Designing a minibinder against RecX

The target is the regulatory protein RecX from Bacteroidota, or possibly one domain of it. The site is a mostly helical surface with neighboring loops, where charged and nonpolar side chains mingle.

Target sequence: MAAASPGKGLPDDPDKIKARIMRYCAYRERAHSEVRQKLYEYGLRSEAVEELMAWLITENFLNEERYAITYAGSKFRQKQWGRIKIQQQLQQKGVSDYCINKALQEIDEDEYLATINRLIEKKMAIKADNIYEKRHKIARFLIGKGFEPEKVWQQIRTVLP

Starting binder, 83 residues: MKLTEEQEDLLDFLTVMARMFKRQPKPPNRTEQLKKILKYEAKSGNGFFSKYYDSFLKMIDDGDLDGVEKVLEKLEEEFEDEQ

This is the structural model for those sequences.
């Protein structure tokens, strides 16, 4: 039992499967791909998986837009990721471009720019031979976190003229 | 005489839900989601403490983690003593 479990989901009890997958979705927002994979792990075949996916969506346990908004907000606040990195990660999870764009729009622009400024100030002590090198090192750090180069340089010009 | 894996999973889930509601605002539909979950738990044979379901829902709505833990202790005593 301490090793990888061989699977709890017995395919012959539909009500147990529903209870388990509803709990799975209620613990946190889930991507469609995550829930689909979990249902396959329970031993369901594709037709039954898609039927349950549709049912979970109808019952509001599963919602791609809600997942994307929650994901984007969490990664921005907790990891201080910029929109480019958040978008890339959501694309890898199979989230539609429509839901991704809605999620990125929910990030408050003033909070977004303030976060960029805080990260610039945090990196102000970075070792550099001159101001041009310092600006470049700070920009590389912020672009690596997924912030848009144009916004990064705009804020660097303000803070490090 | 221990609780089954399914019983433990449900009780752990209810504990997490109560903890979450204590720390953050509840979405409007969360109680209805929990009611649906408990309905299917009972239908799948995991309803041995179904007499506590209304109490669990109230404790979860209130974020009463202490109440949830007390019911868990009571169930463990009742389950082991009656077996």
């Amino acid at each position: 039992m301490a090793a990888a479990s061989p699977g709890k989901g017995l395919p012959d009890d539909p009500d147990k499967i529903k209870a388990r997958i509803m709990r799975y979705c209620a613990y946190r927002e889930r991507a469609h791909s995550e829930v689909r994979q979990k249902l396959y792990e329970y031993g369901l075949r594709s037709e039954a998986v898609e039927e349950l996916m549709a049912w979970l969506i109808t019952e509001n346990f599963l919602n791609e837009e809600r997942y994307a908004i929650t994901y984007a907000g969490s990664k921005f606040r907790q990891k201080q990721w910029g929109r480019i990195k958040i978008q890339q990660q959501l694309q890898q999870k199979g989230v539609s471009d429509y839901c991704i764009n809605k999620a990125l729009q929910e990030i408050d622009e003033d909070e977004y720019l303030a976060t960029i400024n805080r990260l610039i100030e945090k990196k102000m002590a970075i070792k550099a031979d001159n101001i041009y090198e310092k600006r470049h090192k700070i920009a590389r750090f912020l672009i690596g976190k997924g912030f848009e180069p144009e916004k990064v340089w705009q804020q660097i010009r303000t803070v490090l003229p | 005489m221990k609780l089954t894996e399914e019983q433990e999973d449900l009780l752990d889930f209810l504990t997490v839900m109560a903890r979450m509601f204590k720390r953050q605002p509840k979405p409007p539909n969360r109680t209805e989601q929990l009611k649906k979950i408990l309905k299917y738990e009972a239908k799948s044979g995991n309803g041995f403490f179904s007499k506590y379901y209304d109490s669990f829902l109230k404790m979860i709505d209130d974020g009463d983690l202490d109440g949830v833990e007390k019911v868990l202790e009571k169930l463990e005593e009742e389950f082991e003593d009656e077996q």

All structures and effects described here come from a predictive model and may not match real binding.

At the start, the binder's first helix lies against target Lys16, Arg20, Arg23, Ala26 and Tyr27. Its second helix runs from target Asn60 and Phe61 past Met22 to Asp15.

1. Binder mutations Arg30→Ile and Ile37→Lys, both in helix 2, greatly reduce predicted binding. Ile30 cannot replace the arginine's hydrogen bond to the backbone of target Ala26. Ile37 rests on target Met22, Arg23 and Phe61, whereas Lys37 only grazes His136 in a different pose. A charge probably suits that largely nonpolar patch poorly, though either mutation could be responsible.

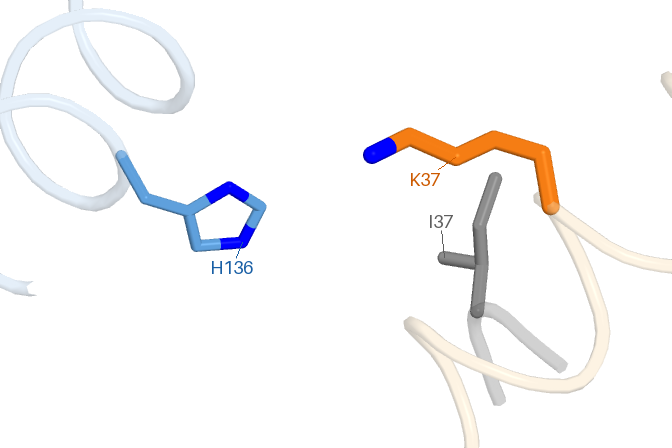
Ile37→Lys near target His136, with the old binder laid onto the new pose; in close-ups the old side chain is gray, the new one orange and target residues blue. Each close-up shows one of several predicted models, with close polar atoms joined by dashes; the text counts only contacts that most of the models share.

2. With Phe13→Ile in helix 1 and Ser44→Gly in helix 2, the binder is predicted to bind much worse. Phe13 spans target Arg23, Ala26 and Tyr27, but the smaller isoleucine reaches only Arg23. Gly44 retains little of the serine's contact with target Asp15 and Lys16. The pose shifts, and binder Val16 and Met17 leave target Tyr27.

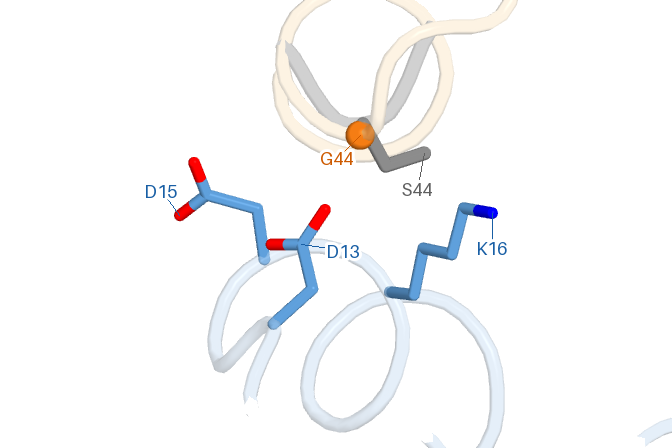
Ser44→Gly with target Asp13, Asp15 and Lys16.

3. Asn29→Tyr and Ser44→Ile, in helix 2, improve predicted binding, and this variant becomes the running best. Asn29 only brushes target Asn60, while the longer tyrosine hydrogen-bonds to target Glu29 and lies against Arg66. Ile44 keeps contact with target Asp15, which gains a hydrogen bond from binder Tyr40. The tyrosine's reach is a plausible cause, but its effect is not isolated.

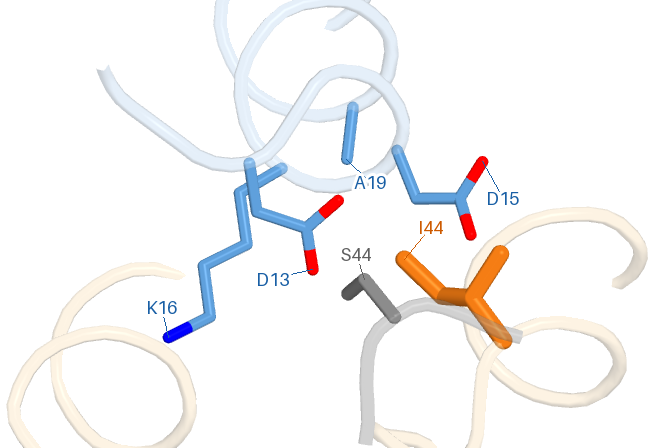
Ser44→Ile with target Asp13, Asp15, Lys16 and Ala19.

4. Predicted affinity is lower with Glu6→Ile in helix 1 and Glu41→Thr in helix 2. Ile6 still touches target Lys16 but cannot form the glutamate's salt bridges to Lys16 and Arg20. Thr41 gives up the bridge to target Arg23, although binder Asp9 gains one. Removing two acids from beside this basic surface may explain the decline.

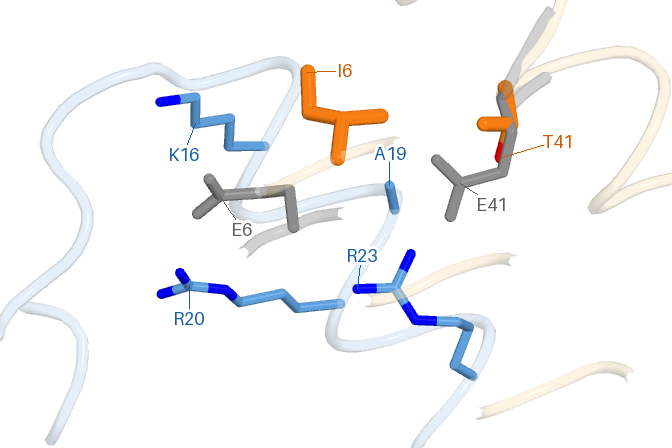
Glu6→Ile and Glu41→Thr with target Lys16, Ala19, Arg20 and Arg23.

5. Glu6→Asn, Leu10→Gln and Phe13→Tyr, all in helix 1, are predicted to diminish binding sharply. Asn6 loses the salt bridges to target Lys16 and Arg20, and Gln10 loses the leucine's faint touch on Arg23. Tyr13 keeps target Arg23 but no longer covers Ala26 and Tyr27, so both charge pairing and packing suffer.

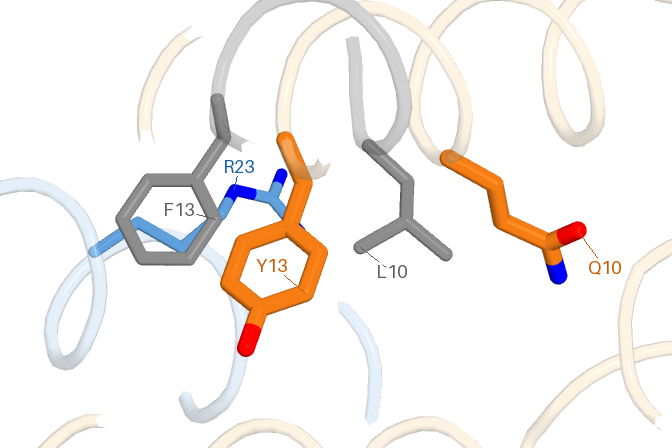
Phe13→Tyr and Leu10→Gln with target Arg23, the old binder laid onto the new pose.

6. Lys22→Glu in helix 1, Arg30→Lys in helix 2 and Asp81→Lys in helix 4 are expected to enhance affinity, and all three join the running best. Lys30 preserves the hydrogen bond to the backbone of target Ala26 but drops the arginine's salt bridge to Glu29. Binder positions 22 and 81 have no lasting target contact before or after. The contacts do not explain the gain.

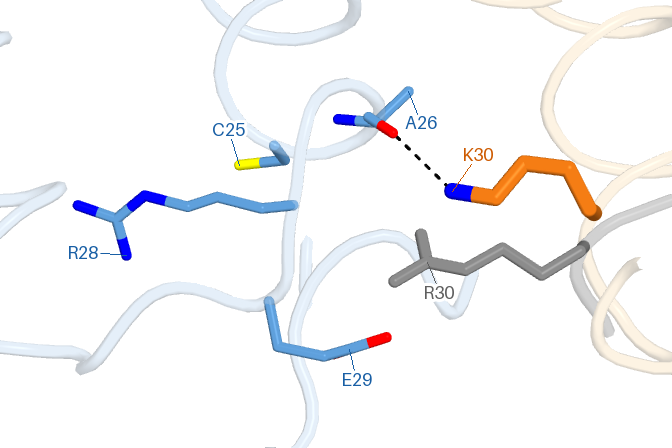
Arg30→Lys with target Cys25, Ala26, Arg28 and Glu29.

7. Leu10→His in helix 1 and Tyr29→Glu in helix 2 make predicted affinity far lower. The new glutamate still lies against target Arg66, but loses the tyrosine's hydrogen bonds to Glu29 and Arg66. It also puts a negative charge beside target Glu29, where repulsion is likely. His10 makes fuller contact with target Arg23, while binder Phe13 loses target Tyr27.

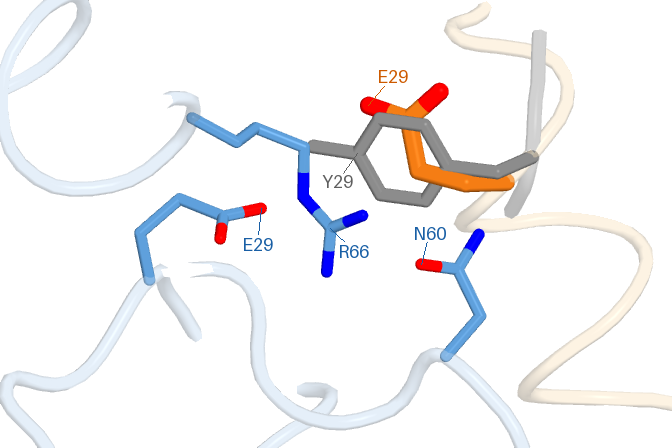
Binder Tyr29→Glu with target Glu29, Asn60 and Arg66.

8. The variant with Met17→Phe in helix 1 and Glu41→Gln in helix 2 is predicted to bind far worse. The flexible methionine rests on target Tyr27, but the stiffer phenylalanine finds no stable contact. Neutral Gln41 loses the salt bridge and only skims target Ala19 and Arg23. The two losses cannot be weighed separately.

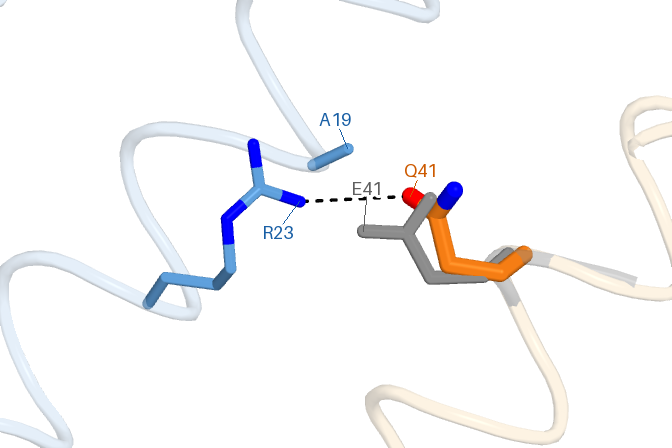
Glu41→Gln with target Ala19 and Arg23.

9. Phe13→Trp, Gln33→Val and Glu41→Asp are expected to reduce affinity greatly. No reliable pose emerges, so the new contacts are unknown. Tryptophan may be too bulky for the phenylalanine's place on target Arg23, Ala26 and Tyr27. Valine cannot supply the glutamine's hydrogen bond to the backbone of target Asn60, and aspartate has less reach toward Arg23.

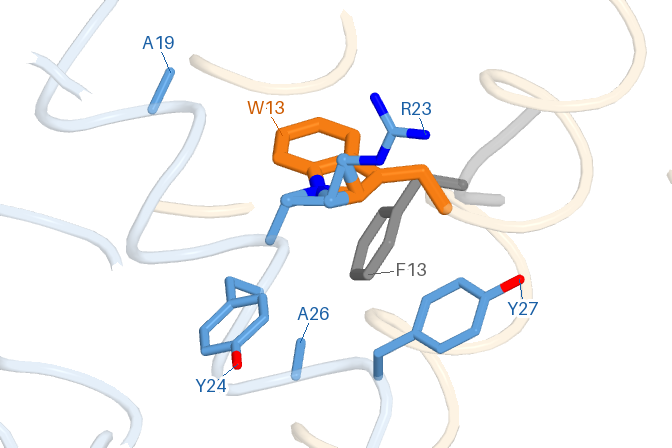
Phe13→Trp with target Ala19, Arg23, Tyr24, Ala26 and Tyr27.

10. Predicted binding is strongly reduced by Lys30→Arg and Lys36→Leu in helix 2. Lys36 forms a salt bridge with target Glu59, hydrogen-bonds to its backbone and leans on Phe61, whereas leucine merely touches Glu59. Arg30 fails to regain its bond to target Ala26. Since earlier designs accommodate Arg30, the loss of Lys36 seems the likelier cause.

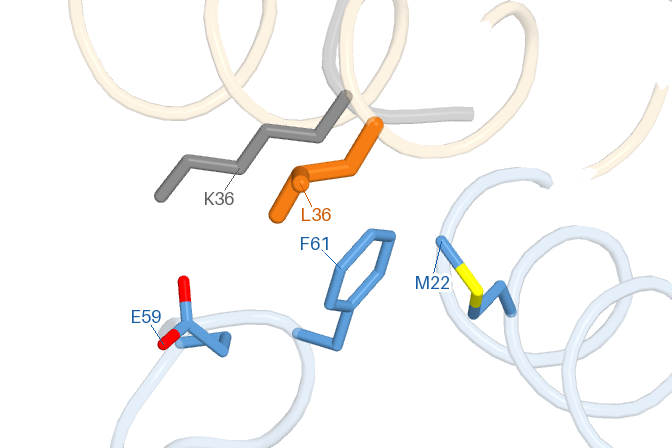
Lys36→Leu with target Met22, Glu59 and Phe61.

11. With Asp9→Gln in helix 1 and Gln33→Asn in helix 2, predicted affinity is lower. Gln9 turns marginal contacts into hydrogen bonds with target Arg20 and Arg23, but removes a negative charge near them. Asn33 keeps the contacts with target Asn60 and Phe61, while binder Lys30 loses its bond to Ala26. The shorter amide may subtly reposition helix 2.

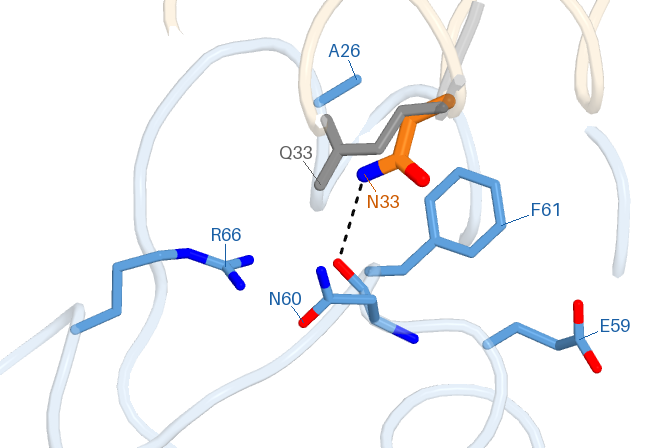
Gln33→Asn with target Ala26, Glu59, Asn60, Phe61 and Arg66.

12. Met20→Val in helix 1 and Glu41→Ser in helix 2 are predicted to boost binding, giving a new running best. Binder position 20 stays peripheral, grazing target Ala26 instead of Tyr27. Ser41 gives up the salt bridge to target Arg23, which pairs with binder Asp9 instead. Binder Glu5 gains a bridge to target Lys16, while Glu6 loses its bridge to Arg20. The Glu41 bridge thus appears dispensable, though a replacement from Asp9 is not sufficient for a gain, as variant 4 shows.

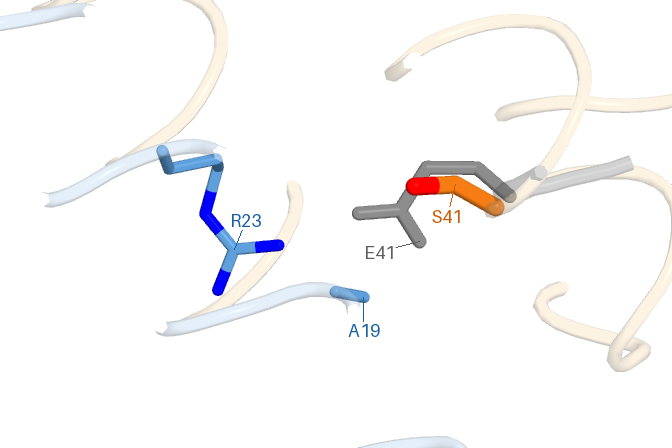
Glu41→Ser with target Ala19 and Arg23.

13. Phe13→Gln, Gln33→Ala and Tyr40→Met lower predicted affinity steeply. The complex cannot be modelled with confidence. In the running best, Phe13 lies on target Arg23, and Gln33 contacts Ala26, Asn60 and Phe61. Tyr40 covers target Lys18, Ala19 and Met22 and hydrogen-bonds to Asp15. Losing both rings and the amide together probably leaves too little to anchor the helices.

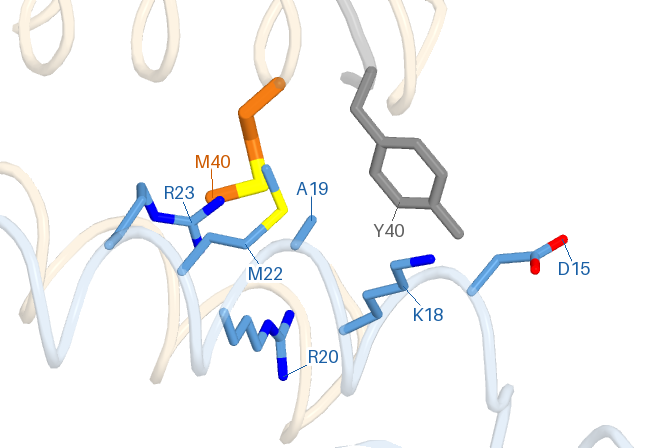
Tyr40→Met with target Asp15, Lys18, Ala19, Arg20, Met22 and Arg23, the variant laid onto the earlier design's pose.

14. Asp12→Asn and Val20→Ala, in helix 1, leave predicted binding essentially unchanged, and the running best stands. Asn12 replaces a salt bridge to target Arg23 with a hydrogen bond, and Ala20 loses only a glancing contact with Ala26. Binder Arg19 gains a hydrogen bond to the backbone of target Tyr27. A neutral polar partner for Arg23 seems adequate here.

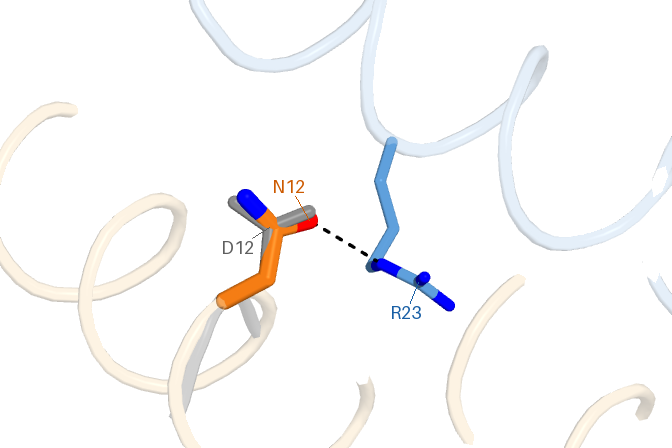
Asp12→Asn with target Arg23.

15. Asp12→Arg and Arg19→Phe, in helix 1, are predicted to diminish binding greatly. Arg12 abandons target Arg23 and only brushes Tyr27, while Phe19 loses the arginine's contact with Tyr27. The salt bridges from binder Glu5 and Asp9 also disappear. A positive charge facing target Arg23 may disturb this whole network.

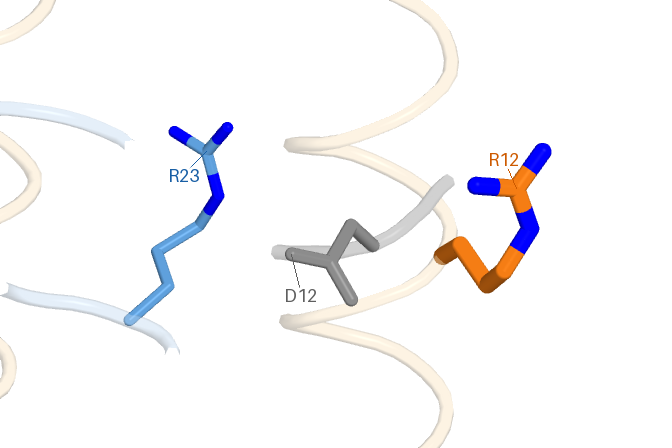
Asp12→Arg with target Arg23.

16. The variant with Glu5→Pro, Arg19→Tyr and Ile37→Pro is predicted to bind much worse. It has no trustworthy pose. The mutations remove the side chains that pair with target Lys16, rest on Tyr27 and fill the patch at Met22, Arg23 and Phe61. Proline lacks a backbone NH and may also distort helix 2.

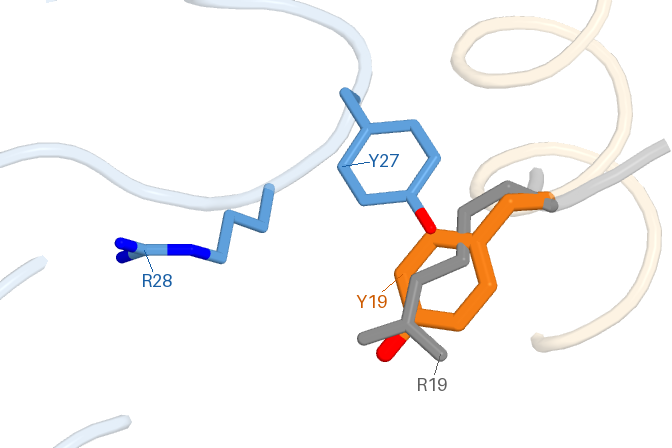
Arg19→Tyr with target Tyr27 and Arg28, the variant laid onto the earlier design's pose.

The best design overall is variant 12, which carries Met20→Val, Lys22→Glu, Asn29→Tyr, Arg30→Lys, Glu41→Ser, Ser44→Ile and Asp81→Lys. It is predicted to bind far better than the start, with a confidently modelled interface.

Final binder: MKLTEEQEDLLDFLTVMARVFERQPKPPYKTEQLKKILKYSAKIGNGFFSKYYDSFLKMIDDGDLDGVEKVLEKLEEEFEKEQ

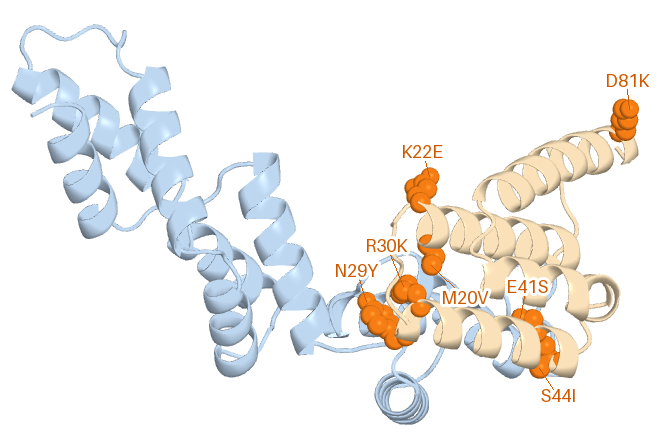
The whole final complex, with the target pale blue, the binder pale orange and side chains that differ from the start as orange spheres.

Every variant combines mutations, so preferences at single positions remain inferences. On binder helix 2, the predictions favor nonpolar Ile37 against target Met22, Arg23 and Phe61, and a hydrogen-bonding ring, Tyr40, beside Asp15. They favor Lys36 for target Glu59, Tyr29 for Glu29 and Arg66, and the backbone hydrogen bonds from Lys30 to Ala26 and Gln33 to Asn60. Binder position 41 can be a small serine, and position 44 accommodates isoleucine.

On helix 1, the predictions favor acids at positions 5 and 9 facing target Lys16, Arg20 and Arg23, with aspartate or asparagine at 12. Phe13 rests on target Arg23, while Val16 and Arg19 cover Tyr27. They disfavor like charges near target Arg23 or Glu29, lysine or proline at binder position 37, a nonpolar residue at 36, and replacing Phe13.